# Mutating a two-helix minibinder against a Clostridium helix-turn-helix regulator

The surface covered by the starting binder was a mostly helical face of a Clostridium helix-turn-helix transcriptional regulator, with hydrophobic side chains interspersed among charged ones. The binder, 77 residues long, lay across it with both helices. All structures and effects reported here came from computation, not measurement.

Target sequence: MTSTSQICDKYKDFRDRLIKFRESTDFKTKTEFANWLGVPRNSYSMIETGYRPPNQKFFDQLLLKTGKPEEFWVYGVEDDNQYAKAREDFKMLKKAIDDVVDLGLLDLDGNYTSTQNETIAKKLINTALNADIYHILLKKRQGN

Starting binder: SDDEDSEAGKEARRKRRQIELEAKIEEIHNAAVSKAAAVRADLETGDSKDVKFQKNIAILDRYQAELAVLRRELLAL

Folding the sequences together gives this model.
Amino acid sequence: MTSTSQICDKYKDFRDRLIKFRESTDFKTKTEFANWLGVPRNSYSMIETGYRPPNQKFFDQLLLKTGKPEEFWVYGVEDDNQYAKAREDFKMLKKAIDDVVDLGLLDLDGNYTSTQNETIAKKLINTALNADIYHILLKKRQGN
Amino acid sequence: SDDEDSEAGKEARRKRRQIELEAKIEEIHNAAVSKAAAVRADLETGDSKDVKFQKNIAILDRYQAELAVLRRELLAL
């Protein structure tokens, strides 16, 4: 179960964008592009083929050399309309719930694990919810 | 090239700023989660002075305040 192509390949679109971008440059081979990017050829090849997932250092080099942030590569946003359509209305709330469950602040039955843990969890959840509210309001202002 | 005074240029700048702000919001949320993990670890060690807990909660409040500023800027786009 180690193949990145078999079950849920959350980086498939990222790799397709990376390949398409590389082929649009003067550095069309993986070797040429990796050298220009400042990433070892083997590491680049593993990331581009899906053998290894990208890490933060790789995204930092992409930003440095191409000017394009991780959000461009992961979400495929070439303009704000595509980003707004792809962003879930409750992205931050879902992330915050995952985070507070992973931290052991909230259990899977929906109970907070202590009064102090409830205080911590509610601060994270509330700010995430407010971010999603502002996202939804922006969509309504833009006629979405 | 985009003319910065045209409607297309203004819209492009607004869209780039929106992407930047949403990325910063997620980054600060992740920092707040890391601090929350540290606060929870302090509670588990039994070093449980109310003053230390309130000091740590105040740090989380600072992240929330920073997020509120970014969200207001996002809404003003």
């Amino acid at each position: 179960m180690t193949s990145t192509s078999q079950i849920c390949d959350k980086y498939k679109d990222f790799r397709d964008r990376l390949i398409k971008f590389r082929e649009s440059t003067d550095f069309k081979t993986k070797t040429e592009f990796a050298n220009w990017l400042g990433v070892p050829r083997n590491s680049y090849s593993m990331i581009e083929t899906g053998y290894r997932p990208p890490n933060q250092k790789f995204f930092d080099q992409l930003l440095l050399k191409t000017g394009k942030p991780e959000e461009f590569w992961v979400y495929g946003v070439e303009d704000d309309n595509q980003y707004a359509k792809a962003r879930e209305d409750f992205k931050m709330l879902k992330k915050a719930i995952d985070d507070v469950v992973d931290l052991g602040l909230l259990d899977l039955d929906g109970n907070y694990t202590s009064t102090q843990n409830e205080t911590i969890a509610k601060k994270l959840i509330n700010t995430a919810l407010n971010a999603d509210i502002y996202h939804i309001l922006l969509k309504k202002r833009q006629g979405n | 090239s985009d003319d910065e005074d045209s409607e297309a240029g203004k819209e492009a700048r607004r869209k780039r700023r929106q992407i930047e702000l949403e990325a910063k919001i997620e980054e600060i949320h992740n920092a707040a989660v890391s601090k929350a993990a540290a606060v929870r670890a302090d509670l588990e060690t039994g070093d449980s002075k109310d003053v230390k807990f309130q000091k740590n909660i105040a740090i989380l409040d600072r992240y929330q305040a920073e997020l509120a500023v970014l969200r207001r800027e996002l809404l003003a786009l």

Each step mutated the working design, meaning the best binder so far, and was compared with it. Mutated residues belong to the binder, and the partners they touch belong to the target.

## Step 1: p.Ala23Glu/p.Leu60Ala

Ala23, in helix 1, had no steady partner, and Leu60, in helix 2, only grazed the target's Ile120 and Lys123. With these mutations in place, the binder was predicted to underperform the working design. It had no reliable placement on the target, leaving the cause open.

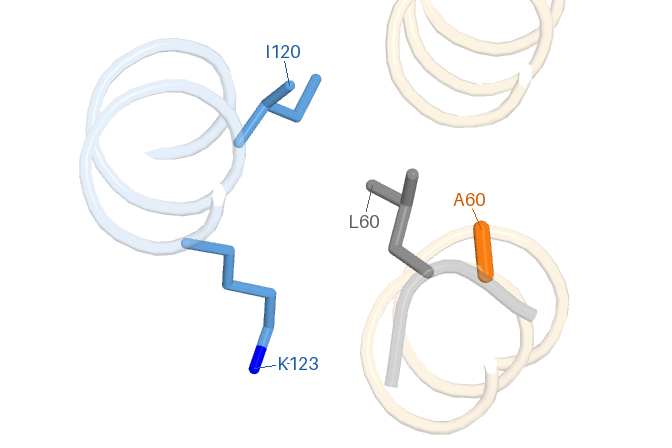
p.Leu60Ala beside target Ile120 and Lys123, with the old side chain gray, the new one orange and target residues blue. These views use one predicted model apiece and draw its polar contacts as dashes; the text follows the consensus of the predictions, so the two can differ.

## Step 2: p.Glu11Ser/p.His29Ala/p.Leu74Phe

Glu11 had no lasting contact. His29 lay against Met92, Lys95 and Ala96 and hydrogen-bonded to Asp99, while Leu74 touched Leu138. The variant's predicted binding was judged worse. Its position was uncertain, but losing the well-connected histidine ring was a plausible cost.

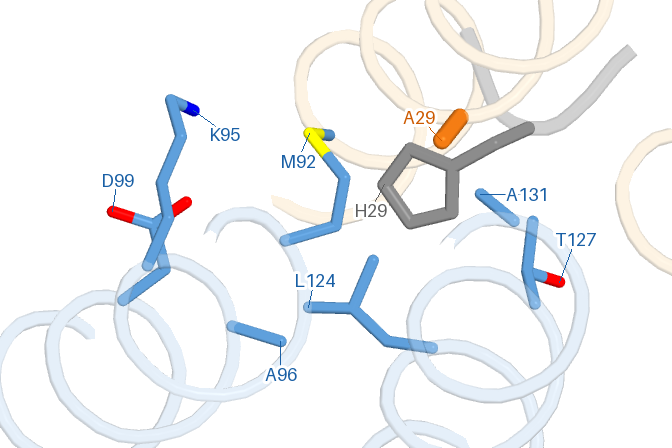
p.His29Ala with target Met92, Lys95, Ala96 and Asp99.

## Step 3: p.Arg40Lys/p.Gln64Lys/p.Leu74Phe

Arg40 hydrogen-bonded to the Leu103 backbone and leaned on the Gly104 and Leu105 loop. Gln64 bonded to the Lys123 backbone and touched Thr127, and Leu74 met Leu138. This form was expected to grip the target less tightly. No dependable arrangement emerged, though lysine may have replaced arginine's several hydrogen-bond donors poorly.

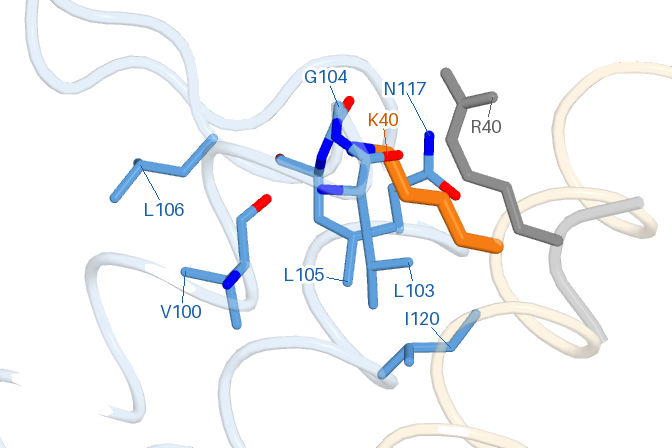
p.Arg40Lys near target Leu103, Gly104 and Leu105.

## Step 4: p.Asn30Lys/p.Val39Ala/p.Leu43Gln

Asn30 hydrogen-bonded to Lys95, Val39 touched Ile120, and Leu43, in the binder's loop, rested on Gln116. The mutant appeared in the model to underperform the working design and could not be placed confidently. Repulsion from the target's Lys95 or lost hydrophobic contact could have been responsible.

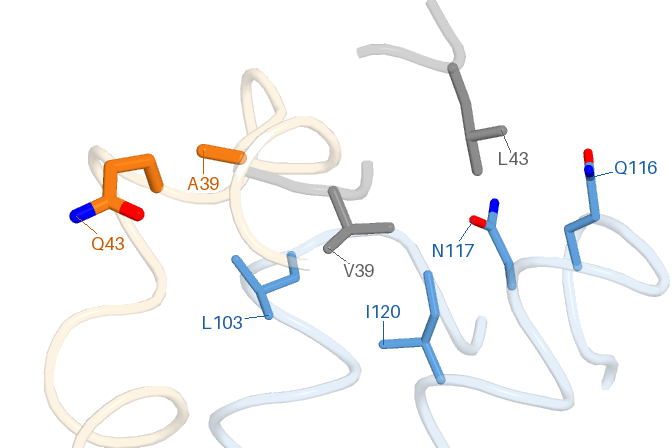
p.Val39Ala/p.Leu43Gln near target Gln116 and Ile120.

## Step 5: p.Ala37Leu/p.Leu60Phe

Ala37 just reached Leu103, and Leu60 brushed Ile120 and Lys123. Computed binding was judged worse. Added bulk may have crowded the interface, but there was no trustworthy pose to confirm it.

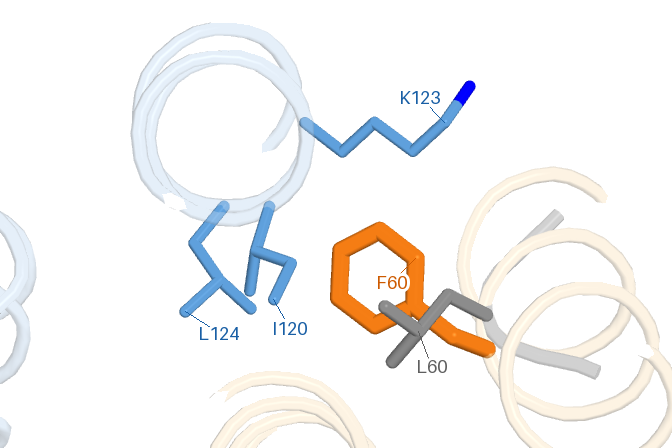
p.Leu60Phe with target Ile120, Lys123 and Leu124.

## Step 6: p.Leu43Glu/p.Asp61Tyr

Leu43 rested on Gln116, and Asp61 formed a salt bridge with Lys123. This form was predicted to hold the target less tightly. Its placement was unresolved, though tyrosine could not have preserved the charge pair.

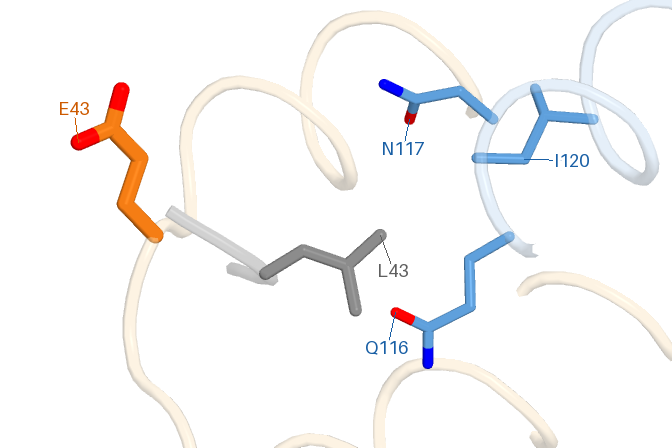
p.Leu43Glu near target Gln116, Asn117 and Ile120.

## Step 7: p.Glu26Lys/p.Phe53Tyr

Glu26 was salt-bridged to Lys91, and Phe53 sat on Gln116 and Ile120. With both changed, the binder was expected to underperform the working design. No convincing pose was found. Turning an attraction to Lys91 into a repulsion was one likely penalty.

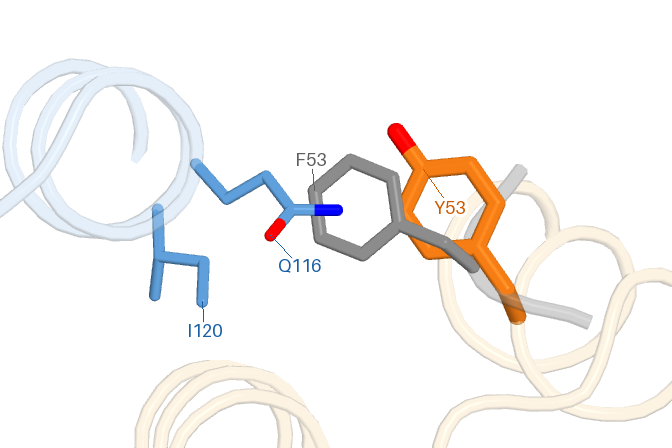
p.Phe53Tyr beside target Gln116 and Ile120.

## Step 8: p.Ala37Lys/p.Gln64Glu/p.Arg71Asn

Ala37 skimmed Leu103. Gln64 and Arg71 hydrogen-bonded to the backbones of Lys123 and Thr127, respectively. Gln64 also touched Thr127, and Arg71 lay across Asn130, Ala131 and Tyr134. The variant's predicted binding was judged far better, and it became the working design.

The binder shifted, and both backbone bonds disappeared. Lys37 packed against Leu103, Glu64 against Thr127, and Asn71 against Ala131 and Tyr134, while the binder's Asp3 reached Lys57. The helices may have seated more comfortably, but no single mutation could be credited.

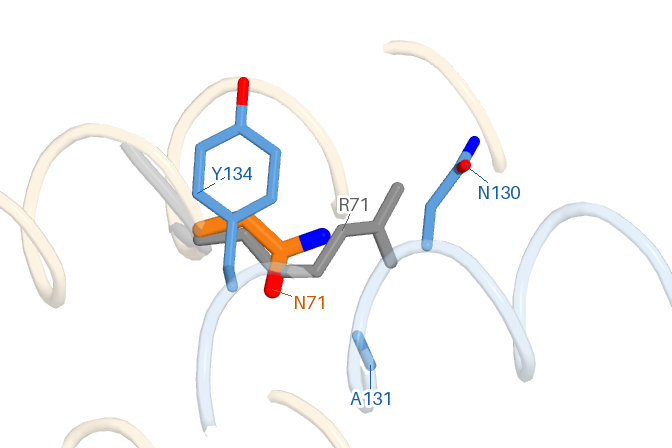
p.Arg71Asn with target Asn130, Ala131 and Tyr134.

## Step 9: p.Ala8Glu/p.Ile19Glu

In helix 1, Ala8 lightly touched Leu64, and Ile19 lightly touched Asn81. This form was predicted to grip far less tightly. Neither glutamate found a steady partner, and the binder's Asp3 left Lys57. Unpaired charge near the interface may have hurt, although such small contact changes hardly explained the size of the drop.

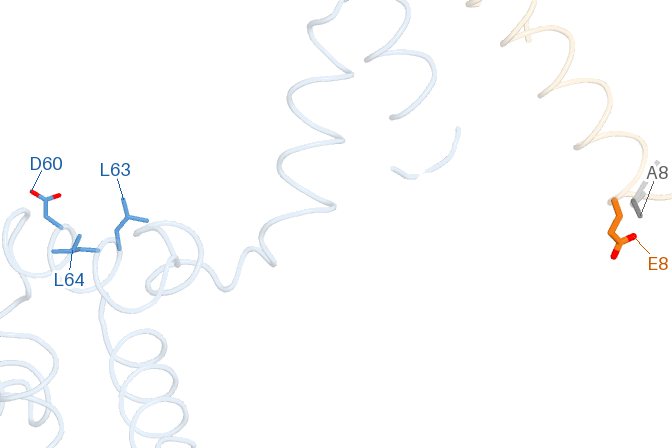
p.Ala8Glu near target Asp60, Leu63 and Leu64.

## Step 10: p.Val33Asn/p.Arg72Tyr

Val33 nestled against Asp99 and Leu124, while Arg72 grazed Tyr134. The mutated binder was computed to fall far below the working design, with no reliable placement. A polar amide probably suited valine's partly hydrophobic site poorly.

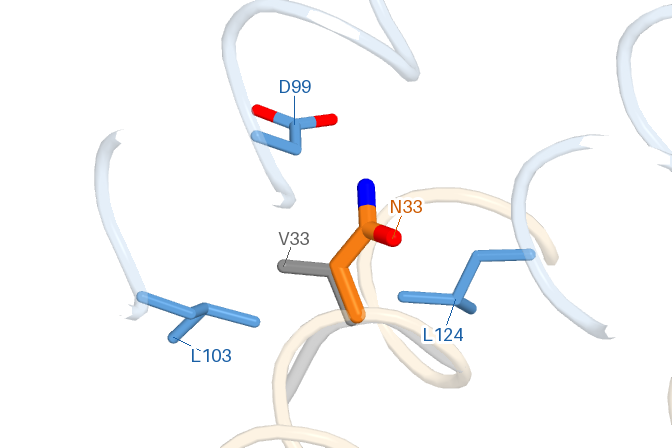
p.Val33Asn among target Asp99, Leu103 and Leu124.

## Step 11: p.Ala36Val/p.Leu60Val

Ala36 made only glancing contact with Leu103, Ile120 and Leu124, as did Leu60 with Ile120 and Lys123. Predicted binding was judged better, and both valines were carried forward.

The pose moved again. Val36 and the binder's Val33 now packed on Leu103, and Val60 on Lys123 and Leu124. The binder's Val33 left Leu124, and its Val39 left Ile120. Enlarging one side chain while shortening the other may have improved the fit to this hydrophobic patch.

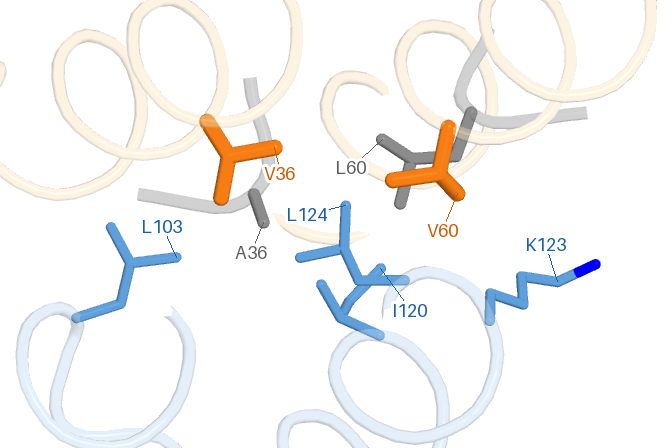
p.Ala36Val/p.Leu60Val with target Leu103, Ile120, Lys123 and Leu124.

## Step 12: p.Arg40Met/p.Phe53Gln

Arg40 hydrogen-bonded to Asn117 and the Leu103 backbone and touched Leu105. Phe53 covered Gln116, Thr119 and Ile120. This form was expected to bind less tightly.

Met40 retained only Leu105. Gln53 kept Gln116 and bonded to Ser114, but the binder's Asp50 lost its bond to Gln116. One new hydrogen bond apparently could not repay the lost bonds and aromatic packing.

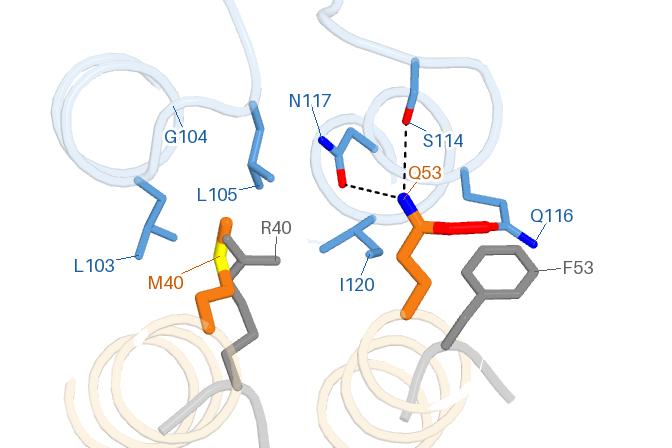
p.Arg40Met/p.Phe53Gln with target Leu103, Leu105, Ser114, Gln116 and Asn117.

## Step 13: p.Arg16Glu/p.Val33Gly

Arg16 had no steady partner, while Val33 lay on Asp99 and Leu103. With these mutations, the binder was predicted to underperform the working design by a wide margin.

Glu16 found no partner either, and Gly33 scarcely reached Leu103. The binder's His29 lost Lys95, and its Val36 lost Leu103. Glycine probably left a gap and loosened the helix, consistent with step 10.

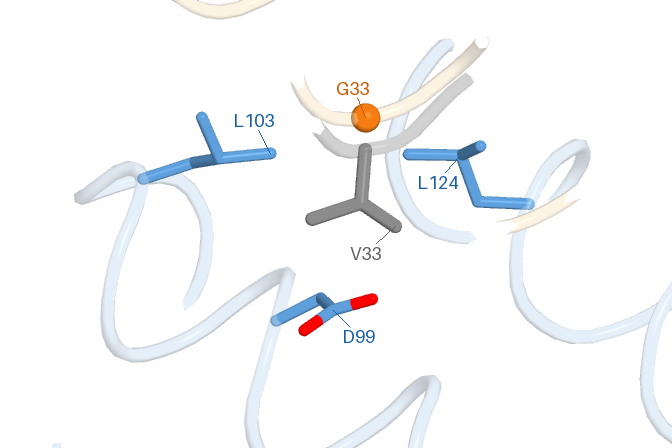
p.Val33Gly beside target Asp99, Leu103 and Leu124.

## Step 14: p.Asn30Asp/p.Leu67Met

Asn30 hydrogen-bonded to Lys95, and Leu67 touched Thr127. The variant's computed binding was judged better, making it the working design.

Asp30 formed a salt bridge with Lys95, despite the like charge of the target's Asp99 nearby. The longer, flexible Met67 reached both Thr127 and Ala131. Either could have helped. The binder's Ala12, Arg16 and Ile25 also gained contacts with Asp60, Leu63 and Met92, respectively, though its Glu22 and Glu26 lost some.

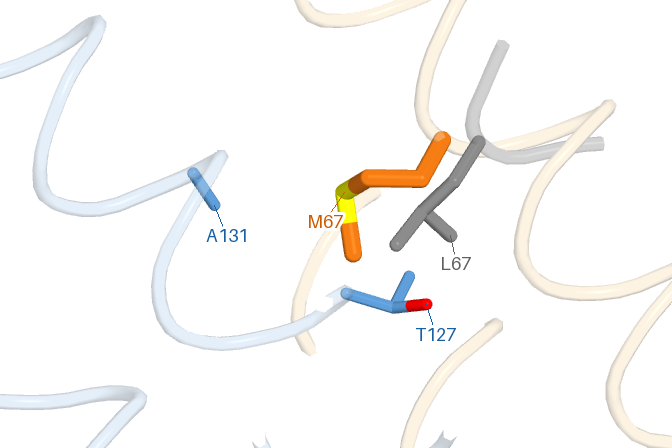
p.Leu67Met against target Thr127 and Ala131.

## Step 15: p.Ile19Leu/p.Val36Ala

Ile19 now rested on Tyr83, and Val36 on Leu103. This form was predicted to grip much less tightly.

Leu19 touched Gln82 instead, and Ala36 only skimmed its neighbors. The binder's Ile25 lost Met92, and its Met67 lost Ala131. Together with step 11, this suggested that valine's bulk mattered at position 36, though the change at 19 may have shared the blame.

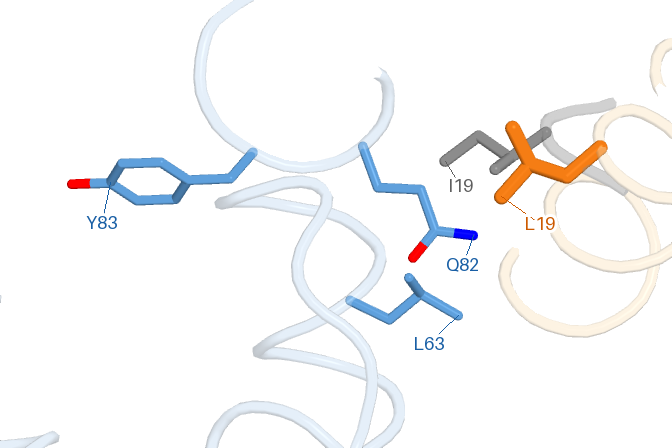
p.Ile19Leu near target Leu63, Gln82 and Tyr83.

## Step 16: p.Arg16Pro/p.Val60Ala

Arg16 was salt-bridged to the target's Asp60 and touched Leu63. The binder's Val60 met Ile120, Lys123 and Leu124. The mutant appeared in the model to roughly match the working design and was not adopted.

The pose shifted, Pro16 had no steady partner, and Ala60 kept only Lys123. The contacts did not explain this tolerance, especially of proline in a helix, but neither original side chain seemed essential.

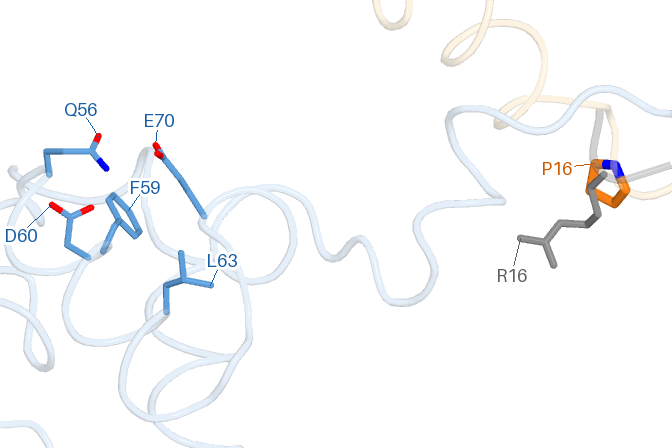
p.Arg16Pro near target Asp60 and Leu63.

## Step 17: p.Ala8Glu/p.Asn71Asp

Ala8 brushed Gln61 and Leu64, and Asn71 leaned on Tyr134. Predicted binding was judged about equivalent, so the working design stayed.

Glu8 had no lasting contact, while the similarly sized Asp71 kept Tyr134. Tolerance of Glu8 here pointed to p.Ile19Glu as the problem in step 9, although the background had changed.

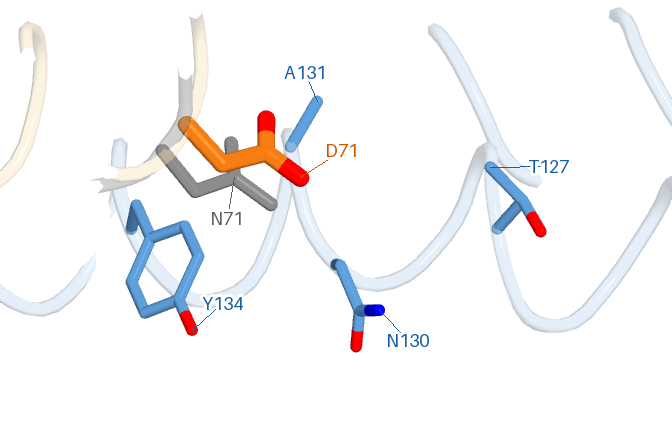
p.Asn71Asp with target Asn130, Ala131 and Tyr134.

## Step 18: p.Lys37Ala/p.Asn71Tyr

Lys37 lay on Leu103, and Asn71 on Tyr134. This form was expected to grip about as tightly and was not carried forward.

The binder shifted, and Ala37 barely reached Leu103. Tyr71 hydrogen-bonded to the Thr127 and Ala131 backbones and spread over Asn130, Ala131 and Tyr134. Losses at the binder's Arg16, Ile25 and Met67 may have offset those gains.

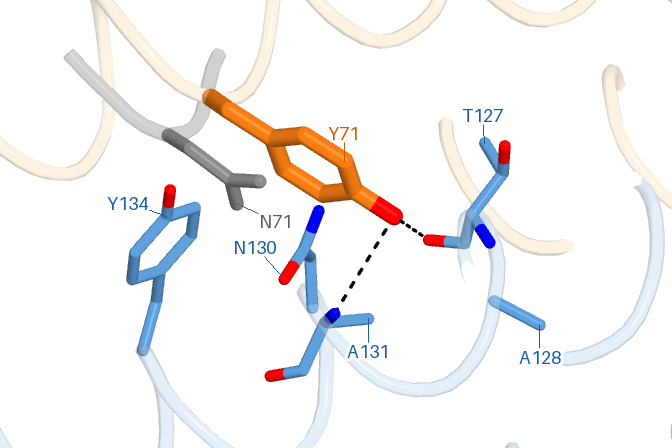
p.Asn71Tyr with target Thr127, Asn130, Ala131 and Tyr134.

## Step 19: p.Ile19Glu/p.His29Trp

Ile19 touched Tyr83, while His29 lay against Met92, Lys95 and Ala96 and bonded to Asp99. With these mutations, the binder was predicted to underperform the working design.

Trp29 kept histidine's contacts and added Leu124, Thr127 and Ala128. Glu19 had no steady partner, however, and the binder's Ala12, Arg16 and Glu22 lost interactions. As in step 9, charge at position 19 was a suspect, so tryptophan's own effect remained unknown.

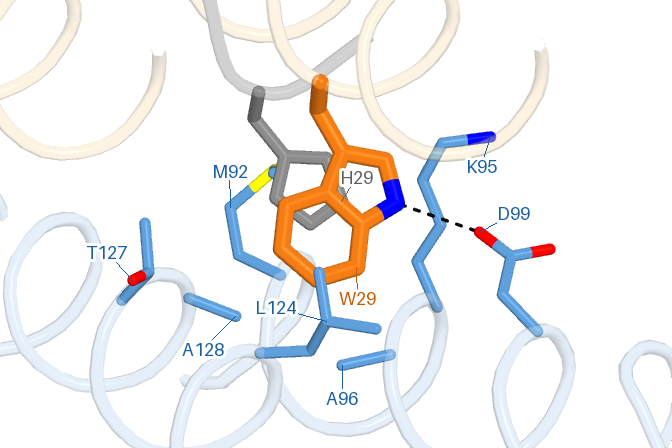
p.His29Trp among target Met92, Lys95, Asp99, Leu124 and Thr127.

## The best design and what the target favored

The best design came from step 14. It carried p.Asn30Asp/p.Ala36Val/p.Ala37Lys/p.Leu60Val/p.Gln64Glu/p.Leu67Met/p.Arg71Asn, had a confidently modelled interface, and was predicted to bind far better than the starting binder.

Final binder: SDDEDSEAGKEARRKRRQIELEAKIEEIHDAAVSKVKAVRADLETGDSKDVKFQKNIAIVDRYEAEMAVLNRELLAL

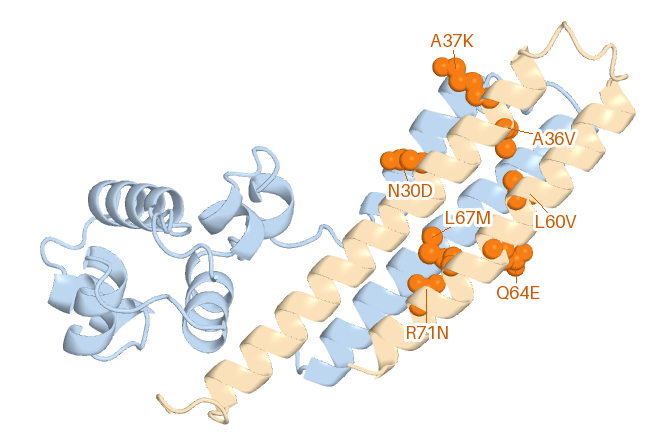
The final complex, with the target pale blue, the binder pale orange and side chains that differ from the start as orange spheres.

Mutations always came in groups, so individual preferences were inferences. The predictions favored compact hydrophobic side chains at binder positions 33 and 36 against the target's Leu103, and isoleucine at 19 against Tyr83. Along helix 2, they favored Phe53 and a small residue at 60 near the target's Ile120, with Met67 over Thr127 and Ala131. The binder's Leu74 and Leu75 covered Leu138.

The favored polar anchors were the binder's His29 at Asp99 and Arg40 at the Leu103 backbone and Asn117, plus acidic residues at 26, 30 and 61 facing the target's Lys91, Lys95 and Lys123. Binder position 71 accepted asparagine, aspartate or tyrosine against Tyr134.

The predictions argued against designs with glutamate at binder position 19, glycine or asparagine at 33, lysine opposite the target's lysines, or Arg40 replaced. They also gave no reason to pursue extra contacts at one position at the expense of the fit elsewhere.